User: The target is Lipocalin-like domain-containing protein: MKQLITLTFFLLTIAGFAQKPCEYSTNVTDSIGTYKVTNEYLMSEKYFGGSFSYIFFSLAQTDGLPTLNLQLIQKSKDFIKANCFDKNSKIFLQLENGKIVSLMHINQENCGTLIRDDKGFDNRVNTGIFMFMKDNFEELKKSPISIMRIKYLTDTEDYIVKRELTSELTGKVTHPNTYFMENIRCVE

The starting minibinder is: QSPAEELWDMHDAHQAGELSDEELKDYKVQLWLFGRQVRRDMRAAARAVAAALAGDDSDDGQFRRLKAALVLHAGDDEEADEAELRRLRQ

Backbone model:
Amino acid sequence: MKQLITLTFFLLTIAGFAQKPCEYSTNVTDSIGTYKVTNEYLMSEKYFGGSFSYIFFSLAQTDGLPTLNLQLIQKSKDFIKANCFDKNSKIFLQLENGKIVSLMHINQENCGTLIRDDKGFDNRVNTGIFMFMKDNFEELKKSPISIMRIKYLTDTEDYIVKRELTSELTGKVTHPNTYFMENIRCVE
Amino acid sequence: QSPAEELWDMHDAHQAGELSDEELKDYKVQLWLFGRQVRRDMRAAARAVAAALAGDDSDDGQFRRLKAALVLHAGDDEEADEAELRRLRQ
């Protein structure tokens, strides 16, 4: 009886210490201010007709204000249609609890840059910087996401947000549906 | 209330259509200045990544260098930035 109670209490205390530290690719303070950004995290990987598309997220905080950095990478031996971000670009996140959260693009208009790699693929990388609303920020802690809609300059595209994603590119496994629940604390 | 928190409040108010004309003008200036600082910080971070990965010929290293190079390729135009800021301020 006492040994079972002791063991149960011990297991509860271990669970209380399980929270992982935040990992940053950059974490600096200088005369301009404070800037930190988390490691890149794979959110979407699509293959269609010999063309690949990847979405990576990172979370940044600049002088206490959080942003979402979205990186779109399109890879193909064929023509790549540019997906541009502009002042009207937004991300809409449909949560499993039924709420819809939006983020607004705050960077300059940008269609990305194209570079051909040494294996003969064209690569277009485009980066968007998106600002949270305070209400949106708190809602993202409460529920997994199920669908992401990105409003580009000329197109709107929907992305199914998987519970588990294994990258053919890296072999690594990510959990895009719980990304914000697990990581948004890193830019609080 | 910090300047960052004030900008965040103005952002929510803007999305709700609650800013006066004067407040909207101030919000646009503050948002522009914030965006410029974020871009400068991203470029500094990309330079650090490129330096740290110099000579890393692994597939992962090459991919990460490509991404850093593309951030840096976007450039920086101080005269255009200053002209836009003057336009937003009048």

Model: All structures and binding outcomes here are computed predictions, not measurements.

User: What happens with glutamate in place of the binder's Asp12 and methionine in place of Gln62?

Model: The calculation strongly disfavors this mutant, so the start remains the reference. Asp12, in helix 1, touches target Met133 and hydrogen-bonds to the Lys134 backbone, while Gln62 has no steady partner. The mutant cannot be placed reliably, so its contacts offer no explanation.

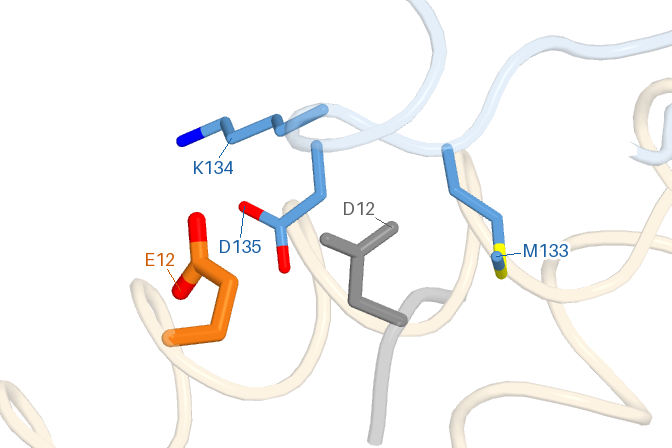
Glutamate (orange) in place of Asp12 (gray), overlaid on the earlier pose, with target Met133, Lys134 and Asp135 (blue). These views use one predicted model apiece and draw its polar contacts as dashes; only those that persist from model to model count as bonds in the text.

User: What about arginine in place of both Asp41 and Lys67?

Model: The modelled interaction gets stronger, and this becomes the reference. In helix 2, Asp41 touches only target Tyr35; arginine adds Ile32, a salt bridge to Asp30 and a hydrogen bond to the Gly33 backbone. In helix 3, Arg67 keeps lysine's bridge to target Glu40, adding Phe56 and a hydrogen bond to Gln71. Long, positive side chains probably suit these acidic spots, though neither replacement is isolated.

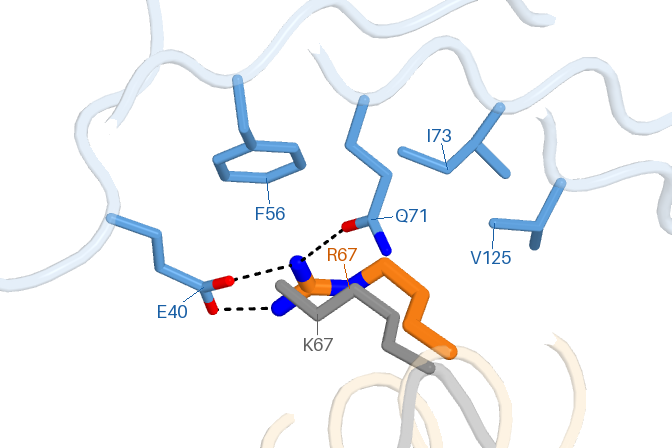
Arginine in place of Lys67, with target Glu40, Phe56 and Gln71.

User: Leucine in place of Val38, and methionine in place of Leu70?

Model: The prediction hardly moves, and the reference stays. Leu38 adds target Tyr35 to valine's contacts, while Met70 trades target Ile115 for Gly112 and Asn126. Both remain nonpolar, which may explain the tolerance.

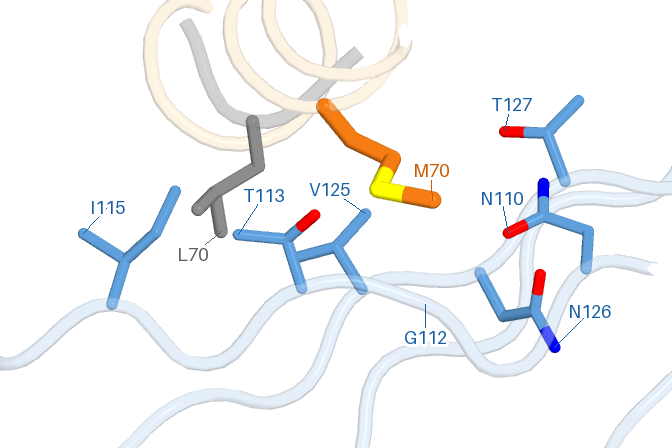
Methionine in place of Leu70, with target Thr113, Ile115 and Val125.

User: Valine in place of Asp12, with tyrosine in place of Asp60?

Model: The calculation has no preference, so neither is kept. Val12 still touches target Lys134 but loses aspartate's backbone hydrogen bonds. Tyr60 gains a hydrogen bond to target Glu40 and rests against Leu169 and Thr170, possibly compensating.

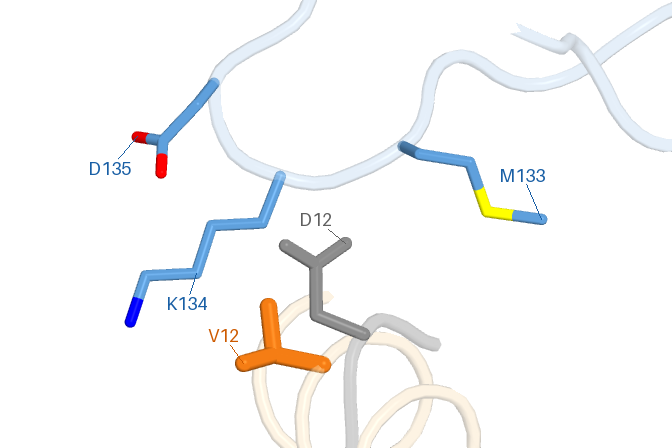
Valine in place of Asp12, with target Met133, Lys134 and Asp135.

User: How about glutamine in place of Arg39 and threonine in place of Met42?

Model: Little change is expected, and the reference stands. Arginine's hydrogen bond to target Asn107 disappears, as does most of methionine's packing against target Asn69, Thr127 and Ile129. Those contacts appear dispensable.

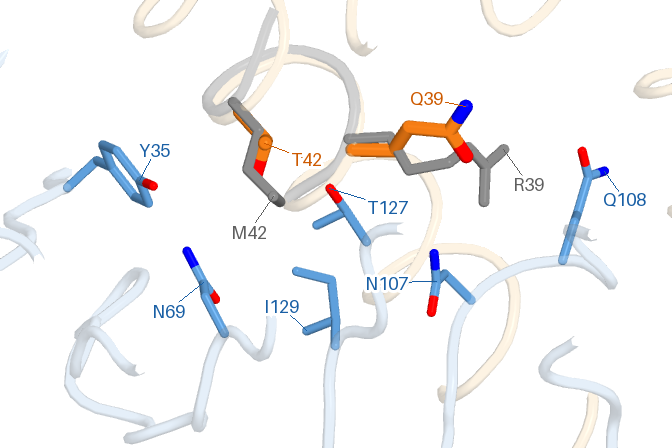
Glutamine and threonine in place of Arg39 and Met42, with target Asn107, Gln108 and Ile129.

User: Glycine in place of Arg41, and serine in place of Phe63?

Model: The mutant is predicted to match the reference and is set aside. Gly41 gives up the bridge to target Asp30, and Ser63 largely vacates the target's hydrophobic patch of Tyr54, Phe56, Ile73 and Leu169. Binder Asp60 gains a bridge to target Lys172, but the contacts do not readily explain why such losses cost so little.

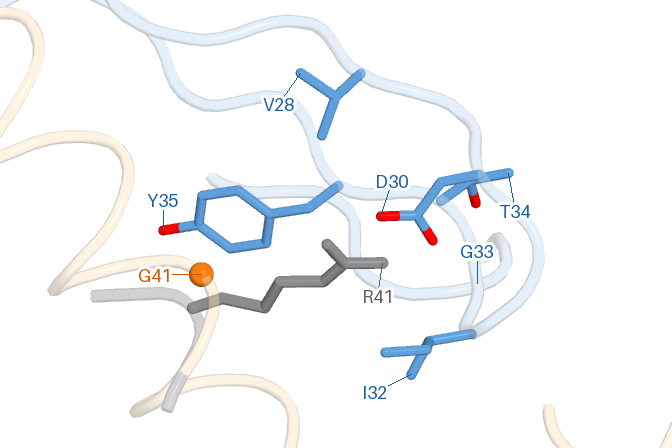
Glycine in place of Arg41, with target Asp30, Ile32 and Tyr35.

User: And valine in place of Gln15, with methionine in place of Phe63?

Model: The modelled interaction holds steady, leaving the reference unchanged. Val15 still meets target Met133, and Met63 covers the same patch as phenylalanine, suggesting that a ring is unnecessary there.

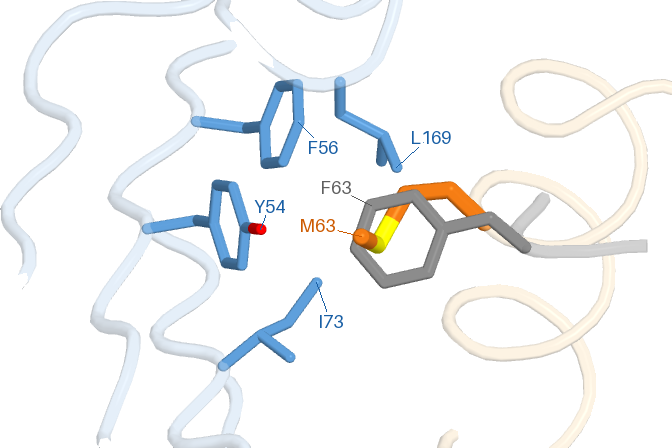
Methionine in place of Phe63, with target Tyr54, Phe56, Ile73 and Leu169.

User: Alanine in place of Asp12, plus lysine in place of Gln37?

Model: These are expected neither to help nor to hurt, and are dropped. Ala12 loses aspartate's hydrogen bonds, but also its like-charge approach to target Asp135. Lys37 turns a hydrogen bond with target Asp63 into a salt bridge. Gains and losses may cancel.

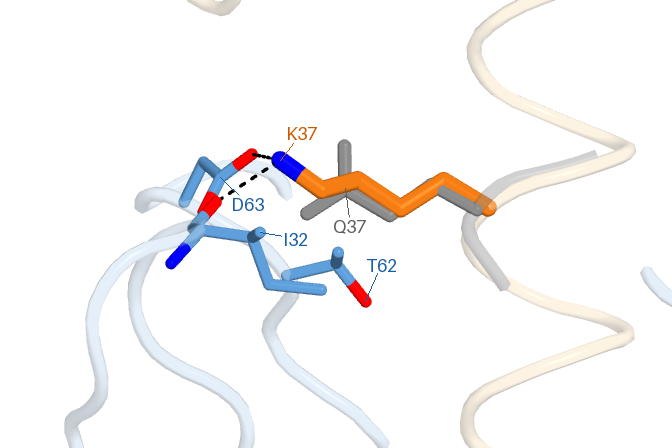
Lysine in place of Gln37, with target Ile32, Thr62 and Asp63.

User: What of valine in place of Gln37 and serine in place of Asp81?

Model: The calculation rates this level with the reference, which stays. Val37 nearly loses touch with target Thr62 and Asp63, while Ser81, in helix 4, gains a hydrogen bond to target Gln108. Neither position seems decisive.

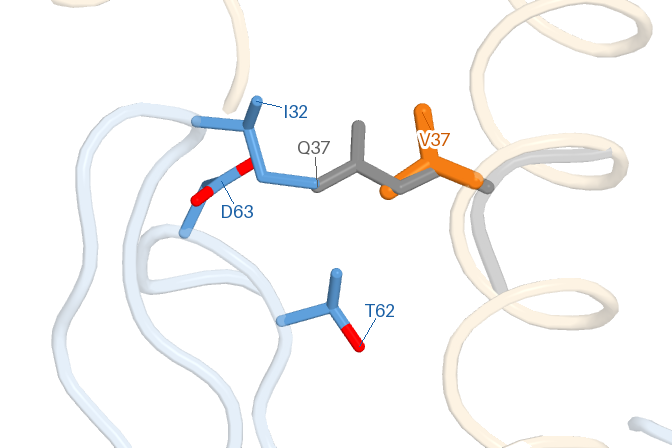
Valine in place of Gln37, with target Thr62 and Asp63.

User: Valine in place of Leu70, and arginine in place of His73?

Model: This pair is favored by the calculation and joins Arg41 and Arg67 in the reference. Val70 retains leucine's contacts with target Thr113, Ile115 and Val125. Position 73 shifts from target Thr113 to Ile115, and binder Arg67 now reaches target Val125. A smaller side chain may seat helix 3 better against the sheet, but either replacement could be responsible.

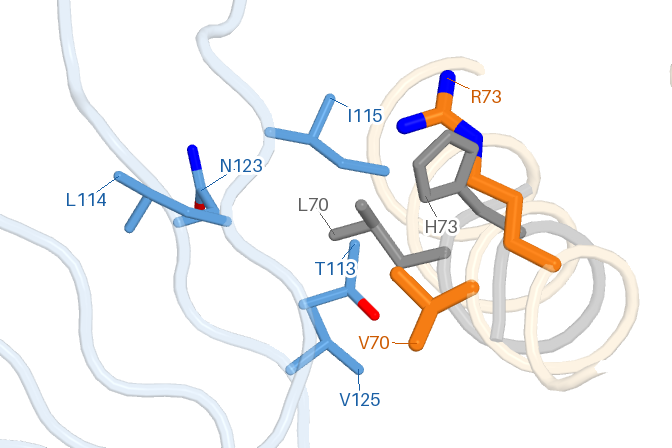
Valine and arginine in place of Leu70 and His73, with target Thr113, Ile115 and Val125.

User: Isoleucine in place of Met42, with arginine in place of Gln62?

Model: Predicted binding is about the same, so neither carries forward. Isoleucine meets target Ile129 just as methionine does. Gln62 only grazes the target, and arginine there brings a positive charge near target Lys119 without evident cost.

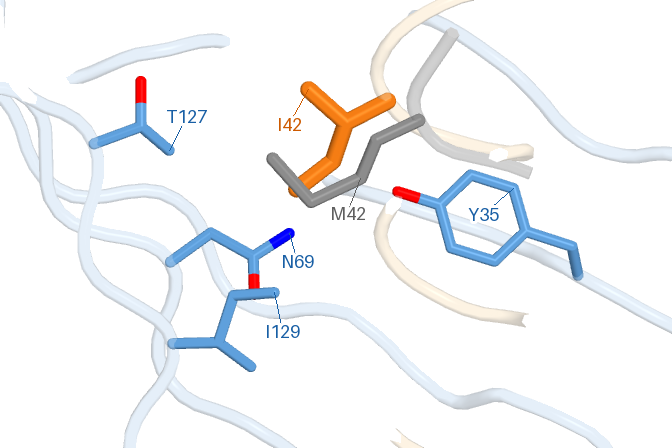
Isoleucine in place of Met42, with target Thr127 and Ile129.

User: How do methionine in place of Ala4 and tyrosine in place of His11 fare?

Model: They make no clear difference to the calculation, and the reference holds. Met4 keeps alanine's partners. Tyr11 adds hydrogen bonds to the backbone of target Met104 and Met131, perhaps offset by contacts that binder Trp8 and Asp12 lose.

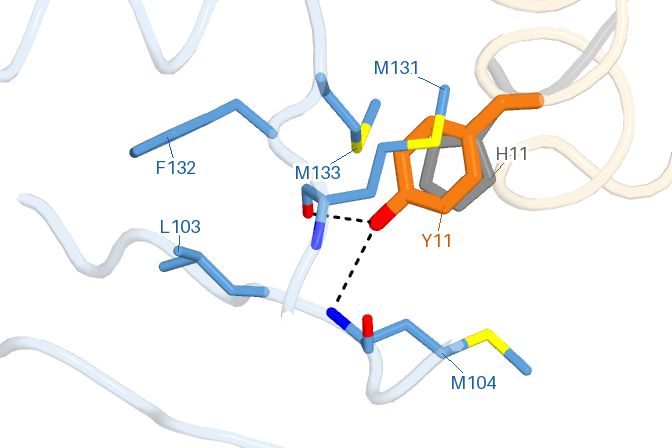
Tyrosine in place of His11, with target Met104, Met131 and Met133.

User: Lysine in place of both Asp12 and Val38?

Model: The modelled interaction gets much weaker, and the mutant is discarded. Lys12 loses the hydrogen bonds to the backbone of target Lys134 and Asp135. Lys38 hydrogen-bonds to target Thr62 and Thr67, but puts a charge where valine lies against target Ile129. Since other mutants lose Asp12 harmlessly, burying this charge is a plausible cause, though Lys12 may contribute.

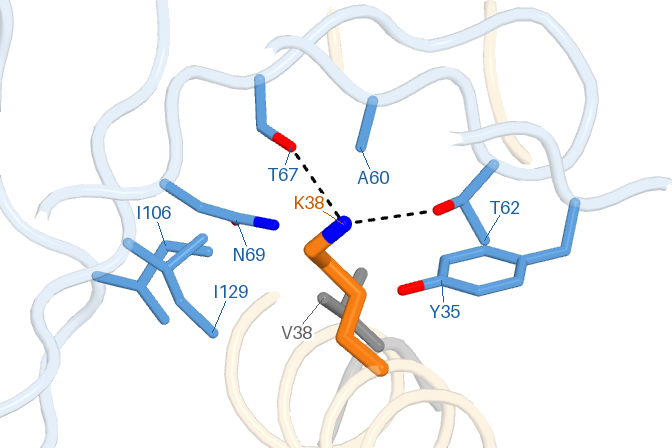
Lysine in place of Val38, with target Thr62, Thr67 and Ile129.

User: Phenylalanine in place of Val38, and proline in place of Arg64?

Model: This is expected to hurt, so the reference stays. Phe38 leaves target Thr62 and reaches Tyr35, Ala60 and Asn69, while binder Trp8 and His11 lose target Met133. Position 64 has little contact either way. The ring may displace the binder, or proline may distort helix 3.

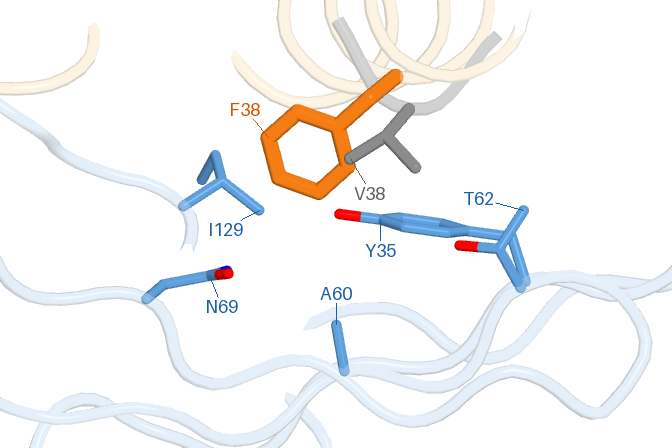
Phenylalanine in place of Val38, with target Tyr35, Ala60, Asn69 and Ile129.

User: What about aspartate in place of Trp8 and tyrosine in place of Arg39?

Model: The calculation heavily disfavors them, and neither is kept. Trp8 nestles among target Leu65, Pro66, Met131, Met133, Lys134 and Phe137 and hydrogen-bonds to the Phe132 backbone; aspartate merely brushes Met133. Tyr39 trades target Asn107 and Gln108 for Thr127 and Ile129. Emptying the largely hydrophobic tryptophan site probably matters, although the two effects cannot be separated.

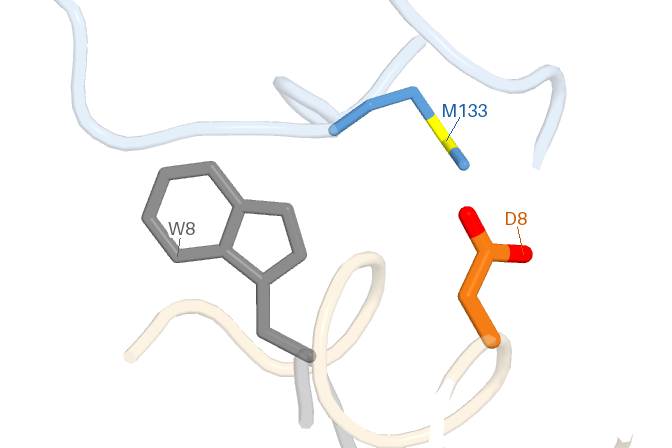
Aspartate in place of Trp8, with target Met133 and the old binder overlaid on the new pose.

User: Tyrosine in place of Leu31, with methionine in place of Ala45?

Model: The modelled interaction weakens, and the reference remains. Tyr31 keeps leucine's contact with target Ile106, adding Met131 and a hydrogen bond to the His105 backbone. Met45 lies against target Thr26 and Val37, where alanine hardly reaches. These added contacts do not explain the decline.

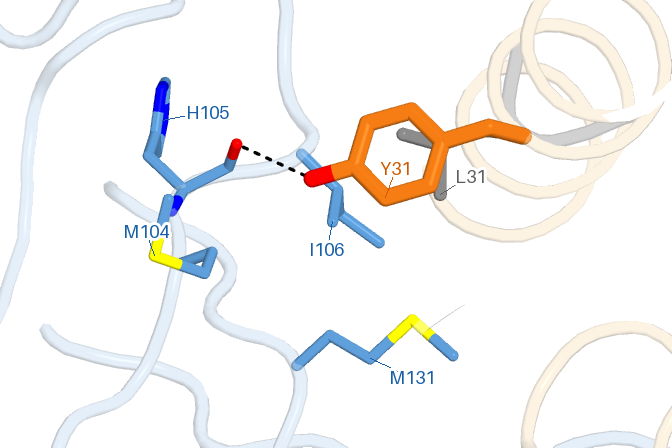
Tyrosine in place of Leu31, with target His105, Ile106 and Met131.

User: Glutamate in place of Trp8, and tryptophan in place of Tyr27?

Model: This mutant is disfavored by the calculation and dropped. Glu8 only skims the site that tryptophan fills, and binder Asp9 and Asp12 lose their hold on target Lys134. Trp27 meets target Met104 more fully than tyrosine does, apparently without making up the loss.

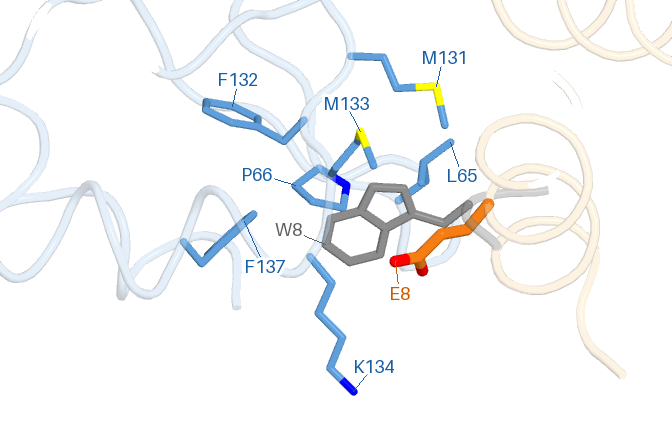
Glutamate in place of Trp8, with target Leu65, Met131, Lys134 and Phe137.

User: Tyrosine in place of Val38, plus histidine in place of Arg39?

Model: Together they are expected to hurt, and are not adopted. Tyr38 leaves target Thr62 and hydrogen-bonds to Thr67 and Asn69, while His39 loses arginine's contacts. As with Phe38, binder Trp8 and His11 lose target Met133, suggesting that a ring here disturbs the seating of helix 1.

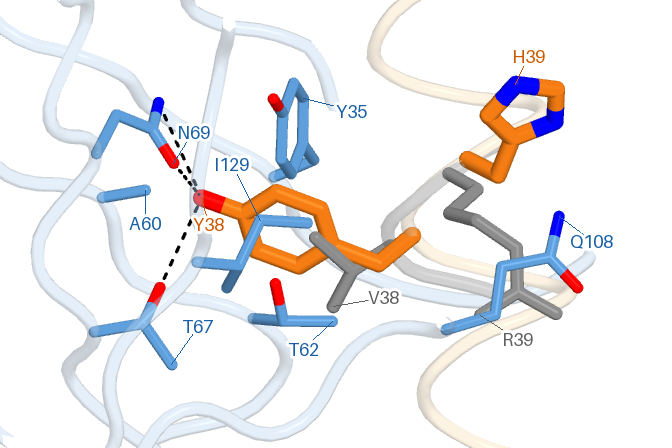
Tyrosine and histidine in place of Val38 and Arg39, with target Thr67, Asn69 and Gln108.

User: Which design comes out best?

Model: The one carrying Arg41, Arg67, Val70 and Arg73, which the calculation strongly favors over the start, with a confidently predicted interface: QSPAEELWDMHDAHQAGELSDEELKDYKVQLWLFGRQVRRRMRAAARAVAAALAGDDSDDGQFRRLRAAVVLRAGDDEEADEAELRRLRQ

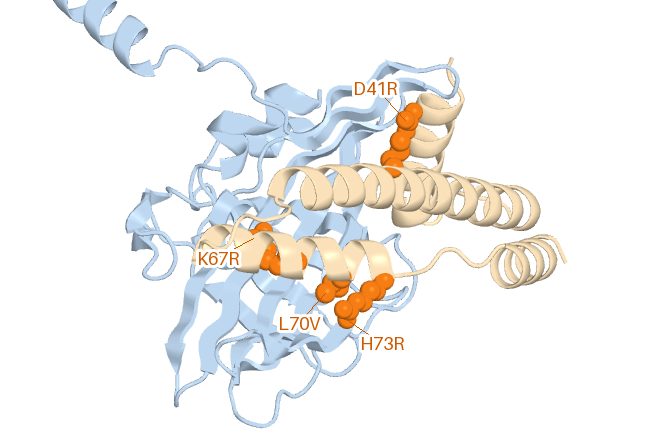
The final complex, with the target pale blue, the binder pale orange and side chains that differ from the start as orange spheres.

User: What does this target want from a binder?

Model: In helix 1, the predictions favor tryptophan at position 8, filling the hydrophobic site around target Met131 and Phe137. In helix 2, they favor a modest aliphatic side chain at 38, valine or leucine, against target Thr62 and Ile129. Nearby, binder Leu31 and Phe34 cover target Ile106, though Phe34 is never varied.

Arginines at 41 and 67, facing target Asp30 and Glu40, are favored as a pair, although one mutant loses Arg41 without penalty. Valine at 70 with arginine at 73, over target Ile115, is likewise favored jointly. Binder positions 37, 42 and 63 appear tolerant.

The predictions argue against acidic residues at 8 and against lysine or aromatic rings at 38. Glutamate or lysine at 12, proline at 64, and added bulk at 31 and 45 also appear in disfavored mutants, though paired replacements leave individual blame uncertain. Extra contacts alone do not reliably strengthen predicted binding.